Researcher: The surface in question is a patch of helices and loops on a thioesterase domain-containing protein from Actinomycetes, and the binder meant to cover it is a nanobody.

The target sequence is MIVRARTPVLVLIPPACCGAGYFRRVRRALGGRAEIHGLELPGHGRRYEEDMLTSAAAALRDVEERLPTSVDVVYGESLGAYIALALLSRRSDPDTVLVAASNSAPSVRDDLDLDGIDSVEGAITRLLELGGDLPPELVNDRSVAEGFYHLIHSDLLLSQGFITMTREAVVDGDLLVLGGEQDVGLGALEAWKGHTRSRCEVFRIPGPHLLSGNNPHGVAEAIAAVLGEDVRNP

The starting nanobody, numbered sequentially rather than by an antibody scheme, is QVQLVESGGALVQPGGSLRLSCAASGFTMTNVIMRWYRQAPGKEREWVAGMLFSFGSTSYEDSVKGRFTISRDDARNTVYLQMNSLKPEDTAVYYCNVYLSEEYWGQGTQVTVSS

A model of the two together, with the target as the first chain:
């Protein structure tokens, strides 16, 4: 009997404040190697008219409803890494690979400091502290900052909610941890080992916190390496 | 040389629709925020909508949310503002704007919604 490889299914989950369009250059670099699904939360990207969610439990349910039935790789960046971890920890999928990018393991991650996020300035300050290379207008122009405040505030709450939710989360499949060489806040990436029952590998590539935006080819190559590993079909 | 040229302003009836264009030249729209502002007669210029290009994110002033949509055409280096369900209070000169090393504005396009 001849067994033919099928097109792998890849899910991409963006950072805080980003829509699926954040991954445009990564998708282009991957080409036709995978069936790619970019996930968006309410209030993000094309879902901008929907009310934002501030509850991690509600956001997780929304993502679960939109997940393809068969998934080979889930890539999550920053907040998306924790969403991906939460998603896969609730499934018994030993053949699904998690690629967790641009975040420390939630088991050793400090809680966010959310004091002051009820003001525009406070919310911007906390977003910058997550490693943001923010457009100067967002930082320096009050009118622009006010326009994006609700997005930032909601996603800071979600970020903390997912940190709390995933502190003890464990997946069944292999875990690839991806960190930027210029992302100076990423300590103790080896702690991600505790979040899988299977293999865990840690890699660094050139780039800052917003890795897919700044090194899309490096991210695409890391994903492609995982996609190239055939998983034996049952 | 950075230039922004708005077009598409017109006289329309309440409830009508218009699509404004902002053609950009002298830079590539990559890691920028492109914005629409408007100024009604006798009023201060106010924010309408913005797009964070690198994030794939948009935001809108409350009175236009659900009626206006900002979008982009990278091949034409152009940003659009689709305006639906227009009201007399939407009457204004509409400006597009970008910040690079300094702030740049277009000349504006007049939108008039007659009651």
């Amino acid at each position: 009997m001849i067994v033919r490889a099928r097109t792998p299914v890849l899910v991409l989950i963006p950072p805080a404040c980003c829509g699926a369009g954040y991954f445009r250059r990564v998708r282009r670099a991957l080409g036709g190697r995978a069936e790619i699904h970019g996930l968006e939360l309410p209030g993000h990207g094309r879902r901008y008219e929907e009310d934002m969610l501030t509850s991690a439990a509600a956001a997780l349910r929304d993502v679960e409803e939109r997940l393809p039935t068969s998934v080979d790789v889930v890539y999550g960046e920053s907040l998306g890494a924790y969403i991906a971890l939460a998603l896969l920890s609730r499934r018994s999928d030993p053949d699904t690979v998690l690629v967790a990018a641009s975040n420390s393991a939630p088991s050793v991650r400090d809680d966010l400091d959310l004091d002051g996020i009820d003001s525009v300035e406070g919310a911007i300050t906390r977003l910058l502290e997550l490693g943001g290379d923010l457009p100067p207008e967002l930082v320096n122009d009050r009118s622009v900052a006010e326009g994006f405040y609700h997005l930032i505030h909601s996603d800071l709450l979600l970020s903390q909610g997912f940190i709390t939710m995933t502190r003890e989360a464990v997946v069944d499949g292999d875990l690839l941890v991806l960190g930027g060489e210029q992302d100076v806040g990423l300590g103790a990436l080896e702690a991600w080992k505790g979040h899988t029952r299977s293999r865990c590998e840690v890699f660094r590539i050139p780039g800052p916190h917003l890795l897919s935006g700044n090194n899309p080819h490096g991210v695409a190559e890391a994903i492609a390496a995982v996609l190239g590993e055939d998983v034996r079909n049952p | 040389q950075v230039q922004l040229v708005e077009s598409g302003g017109a006289l329309v009836q309440p409830g009508g629709s218009l699509r404004l264009s902002c053609a950009a030249s002298g830079f590539t729209m990559t890691n920028v925020i492109m914005r629409w502002y408007r100024q009604a007669p006798g009023k201060e210029r106010e924010w309408v909508a913005g797009m964070l290009f690198s994030f794939g994110s948009t935001s809108y002033e409350d009175s236009v949310k659900g009626r206006f949509t900002i979008s982009r055409d990278d091949a034409r280096n152009t940003v659009y503002l689709q305006m639906n369900s227009l009201k007399p209070e939407d009457t204004a000169v509409y400006y597009c704007n970008v910040y690079l090393s300094e702030e740049y504005w277009g000349q504006g396009t007049q939108v008039t919604v007659s009651s």

Modeller: All structures and binding outcomes here are computed, not measured. Each variant is compared with the template, the best design so far.

Researcher: What happens to binding with L52F+G56R, both in CDR2?

Modeller: The starting design has no reliable placement on the target, so neither old residue has definable contacts. Predicted binding goes down. The variant cannot be placed either, which leaves the drop unexplained.

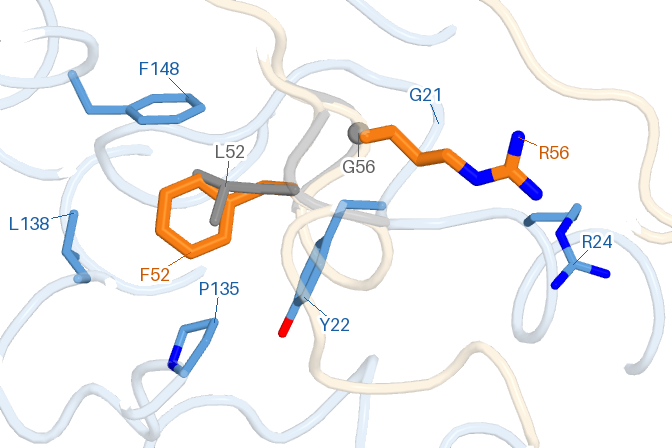
L52F+G56R near target Y22, R24 and F148, with old side chains gray, new ones orange and target residues blue. Throughout, dashed lines are the polar contacts of just the one model drawn; some don't hold up in repeat predictions, and the text doesn't count them.

Researcher: Is binding enhanced by N31F+S57Y, which replaces polar residues of unknown contacts in CDR1 and CDR2?

Modeller: No, it is predicted to be diminished. Even with two more aromatic rings, the nanobody finds no convincing position.

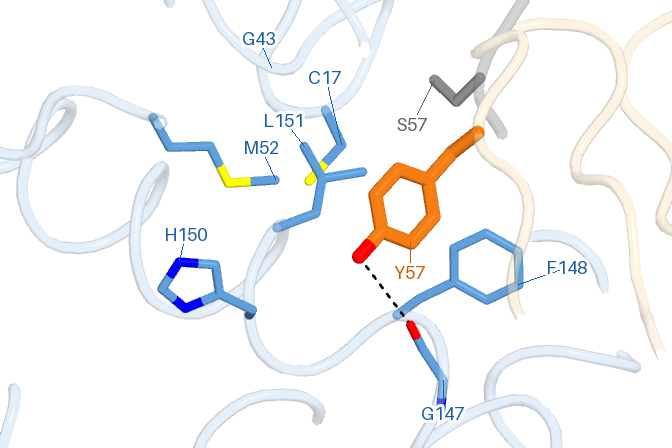
S57Y near target C17, F148 and L151.

Researcher: Is F55G+S57T, at two CDR2 positions without established partners, expected to be affinity-enhancing or affinity-reducing?

Modeller: Expected to be reducing. The binding mode remains uncertain, so I cannot point to a cause.

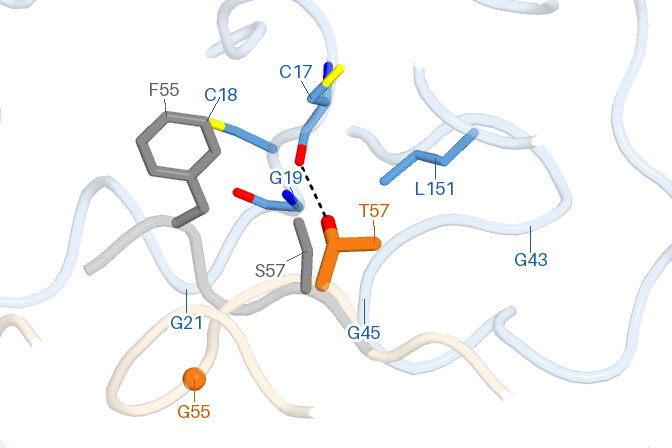
F55G+S57T near target C17, C18 and G19, with the old binder laid onto the new pose.

Researcher: Can I order S54L+S57Q without worrying about losing binding? Neither serine has known contacts.

Modeller: Yes, predicted binding improves greatly, and this becomes the template. A credible pose appears, with L54 against target Y22 and G213. Q57 hydrogen-bonds to the target backbone at G43 and G45 and touches its H44 and L151. Hydrophobic packing and new bonds may together anchor CDR2, but their shares are unclear.

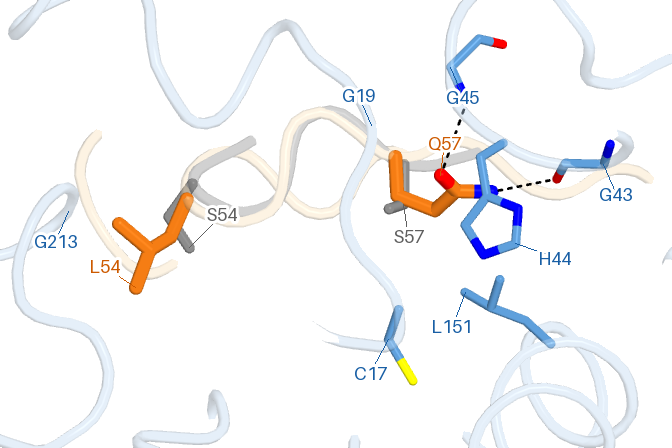
S54L+S57Q near target G43, G45, L151 and G213.

Researcher: Does the nanobody bind better with M51I+L54I? M51 only grazes target F148, while L54 rests on target Y22 and G213.

Modeller: No, far worse in the prediction, and the pose is no longer trustworthy. Isoleucine branches closer to the backbone than either old residue, which could distort the loop at either position.

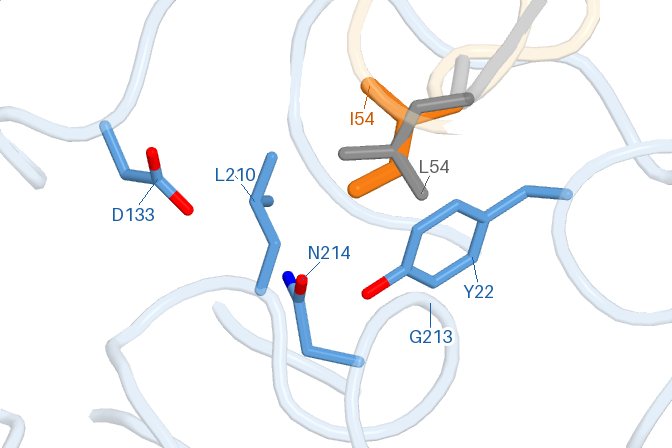
L54I near target Y22, L210 and G213.

Researcher: What happens with N31K+L54F? N31 hydrogen-bonds to target D133, including its backbone, and touches target P135. L54 is still on target Y22 and G213.

Modeller: Predicted binding falls. K31 forms a salt bridge with target D133 and a hydrogen bond to target N214, and F54 extends to the target's L210 and N214. Binder Y99 loses a backbone bond to target E137, though binder I33 gains one. The contacts do not clearly explain the decline.

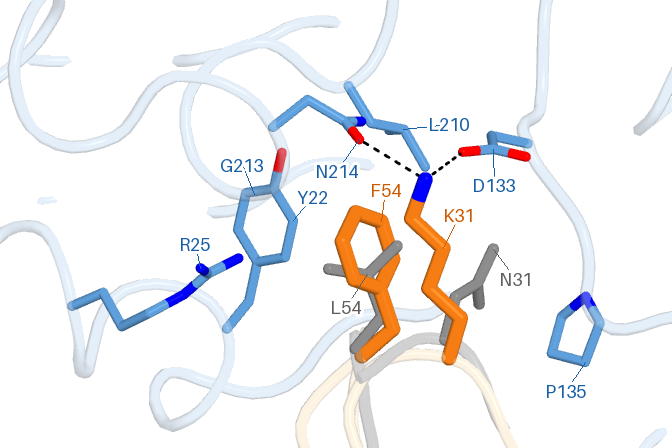
N31K+L54F near target Y22, D133, L210 and N214.

Researcher: Is binding enhanced by L52T+F55I? L52 lies against target P135 and F148. F55 nestles among target C17, C18, L134 and L210, and makes a backbone-to-backbone hydrogen bond with target G19.

Modeller: No, it is predicted to be sharply diminished, with no dependable pose. Both replacements are smaller and beta-branched, so they probably fill these nonpolar sites poorly.

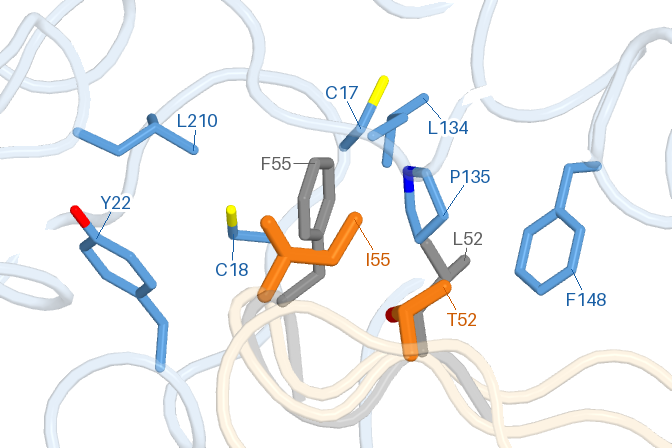
L52T+F55I near target C17, C18, P135 and F148.

Researcher: Is G56D+Q57A expected to enhance or reduce affinity? G56 brushes target G19, G21, Y22 and G45, and Q57 bonds to the target backbone at G43 and G45.

Modeller: Expected to enhance it greatly, making this the template. D56 sits against target G19 and G21 and hydrogen-bonds to the G21 backbone, despite the like charge of target E40 nearby. A57 only skims target C17, F148 and L151. Glycines leave the backbone accessible, which may suit a short hydrogen-bond acceptor like aspartate. Neither mutation is isolated, but the glutamine's bonds appear dispensable.

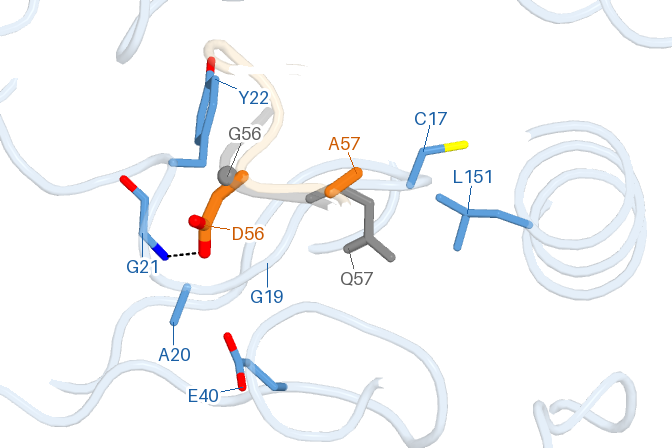
G56D+Q57A near target G19, G21, E40 and L151.

Researcher: Can I safely order L54F+D56Y? It replaces the leucine on target Y22 and G213 and the aspartate bonded to target G21.

Modeller: No, predicted binding drops. F54 adds target L210. Y56 hydrogen-bonds to target R24 and the G19 backbone, but lacks the bond to G21, and binder F55 loses target C17. Two added rings may crowd the loop.

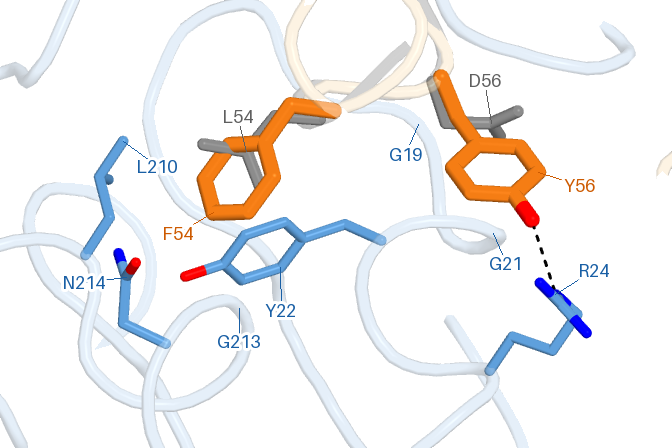
L54F+D56Y near target G19, G21, Y22 and R24.

Researcher: Does the nanobody bind better with S59G? This CDR2 serine hydrogen-bonds to the backbone of target G147 and touches target F148.

Modeller: Yes, better by prediction, and S59G joins the template. G59 makes only faint contact, but binder W47 now meets target S143 and G147, and binder I33 reaches target F148, while a few other contacts lapse. Removing the side chain probably lets this target helix settle closer, outweighing the lost bond.

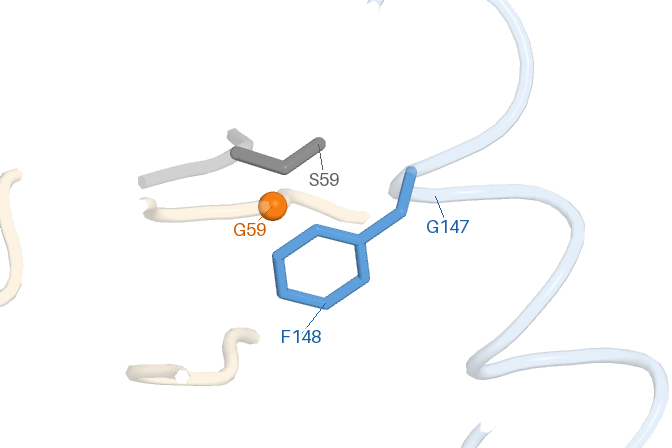
S59G near target G147 and F148.

Researcher: What happens with F55N alone? F55 contacts target C17, C18, L134 and L210, with its backbone bonded to target G19.

Modeller: Predicted binding falls steeply. N55 touches just target C18 and Y22, and the G19 bond goes. Its neighbours suffer too: L54 leaves target Y22, and D56 loses its bond to target G21. The phenyl ring seems both to fill a hydrophobic pocket and to position the loop.

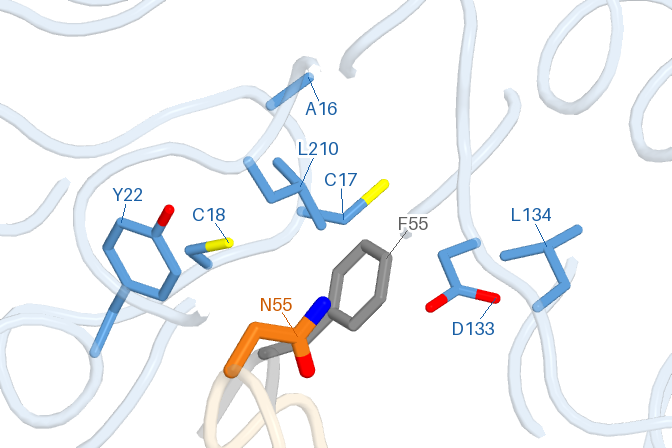
F55N near target C17, C18, L134 and L210.

Researcher: Is binding enhanced by F55P+G59S? That changes the same pocket residue and the glycine lightly touching target G147 and F148.

Modeller: No, it is predicted to be much diminished. P55 keeps only target C18, and S59 regains the bond to target G147. Binder R35 loses its salt bridge to target E137. Proline probably leaves the pocket underfilled, and the change at 59 reverses a favorable mutation.

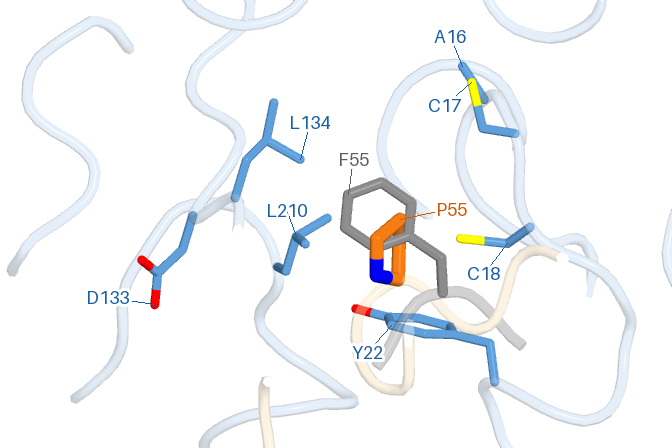
F55P+G59S near target C17, C18, L134 and L210.

Researcher: Is L54G+Y99N expected to enhance or reduce affinity? L54 now contacts target Y22, L210 and G213. Y99, in CDR3, lies on target P136 and E137, with a backbone bond to E137.

Modeller: Expected to reduce it. G54 scarcely reaches target Y22, and N99 touches only target E137, without the bond. Both mutations remove packing surface, so either could be responsible.

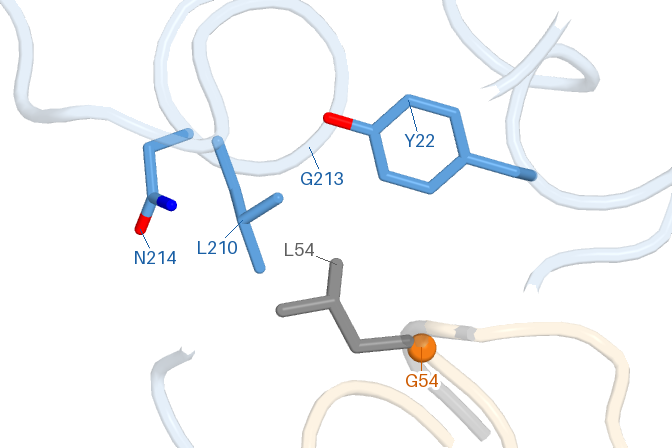
L54G near target Y22, L210 and G213.

Researcher: Can I order L54S+G59S without losing binding? The leucine covers target Y22, L210 and G213, and the glycine skims target G147 and F148.

Modeller: No, a large drop is predicted. S54 hardly touches target Y22, while S59 bonds to target G147 again. Binder N31 loses its bonds to target D133, and binder R35 its bridge to target E137. Restoring both starting serines seems to unsettle the wider interface.

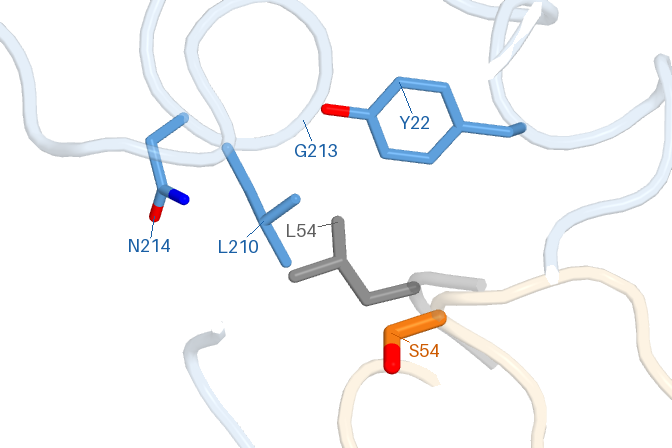
L54S near target Y22, L210 and G213.

Researcher: Does the nanobody bind better with R35K+F55N? R35 forms salt bridges with target E137 and D141, and F55 occupies the pocket by target C17 and L134.

Modeller: No, it is modelled as far worse. K35 keeps only the E137 bridge. N55 retains the backbone bond to target G19 this time but otherwise touches only target C18 and Y22, suggesting that the bond cannot substitute for the ring. F55N alone already causes a large predicted loss, so the cost of R35K is unknown.

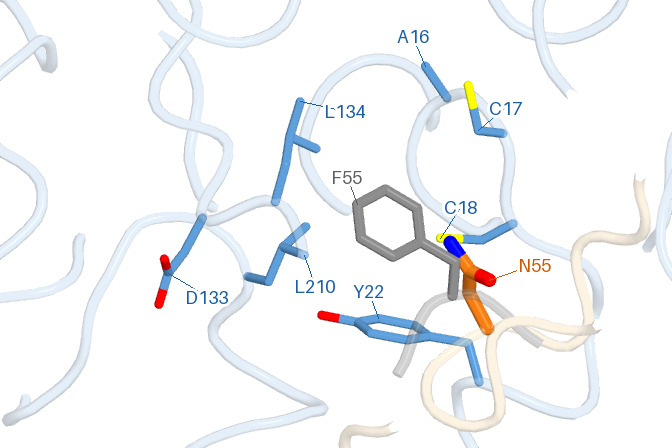
F55N near target C17, C18, L134 and L210.

Researcher: Which design comes out best overall?

Modeller: The template carrying S54L+G56D+S57A+S59G. It has a confidently modelled interface and is predicted to bind far better than the start.

Its sequence is QVQLVESGGALVQPGGSLRLSCAASGFTMTNVIMRWYRQAPGKEREWVAGMLFLFDATGYEDSVKGRFTISRDDARNTVYLQMNSLKPEDTAVYYCNVYLSEEYWGQGTQVTVSS

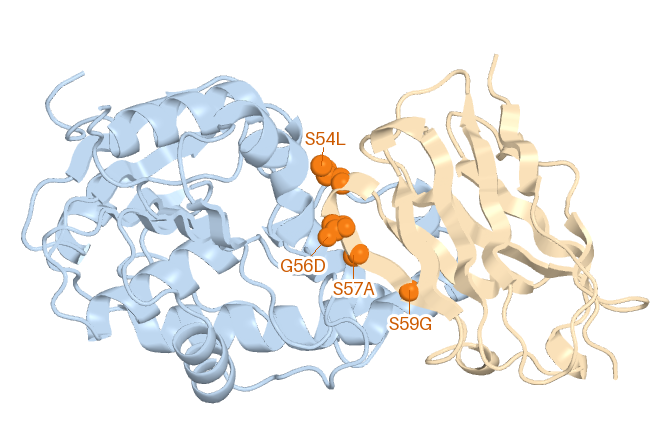
The whole final complex, with the target pale blue, the binder pale orange and side chains that differ from the start as orange spheres.

Researcher: What does this target want from a binder?

Modeller: The predictions favor a hydrophobic CDR2 core: F55 among target C17, C18, L134 and L210, L54 against target Y22, and L52 on target P135 and F148. Beside it they favor short side chains, with D56 bonding to the target's G21 backbone, alanine at 57, and glycine at 59 against the helix bearing target G147. Only the preferences at 55 and 59 rest on single mutations.

Polar contacts surround this core. Binder N31 pairs with target D133, binder R35 with target E137 and D141, and binder Y99 with target E137. The framework's Y37, T69 and D74 meet target D141, Y48 and R24 respectively, though these pairings are untested.

The predictions argue against losing the ring at 55 or restoring serine at 59. Less certainly, they disfavor shrinking, enlarging or beta-branching the leucine at 54. On this surface, a close fit appears to matter more than an extra hydrogen bond.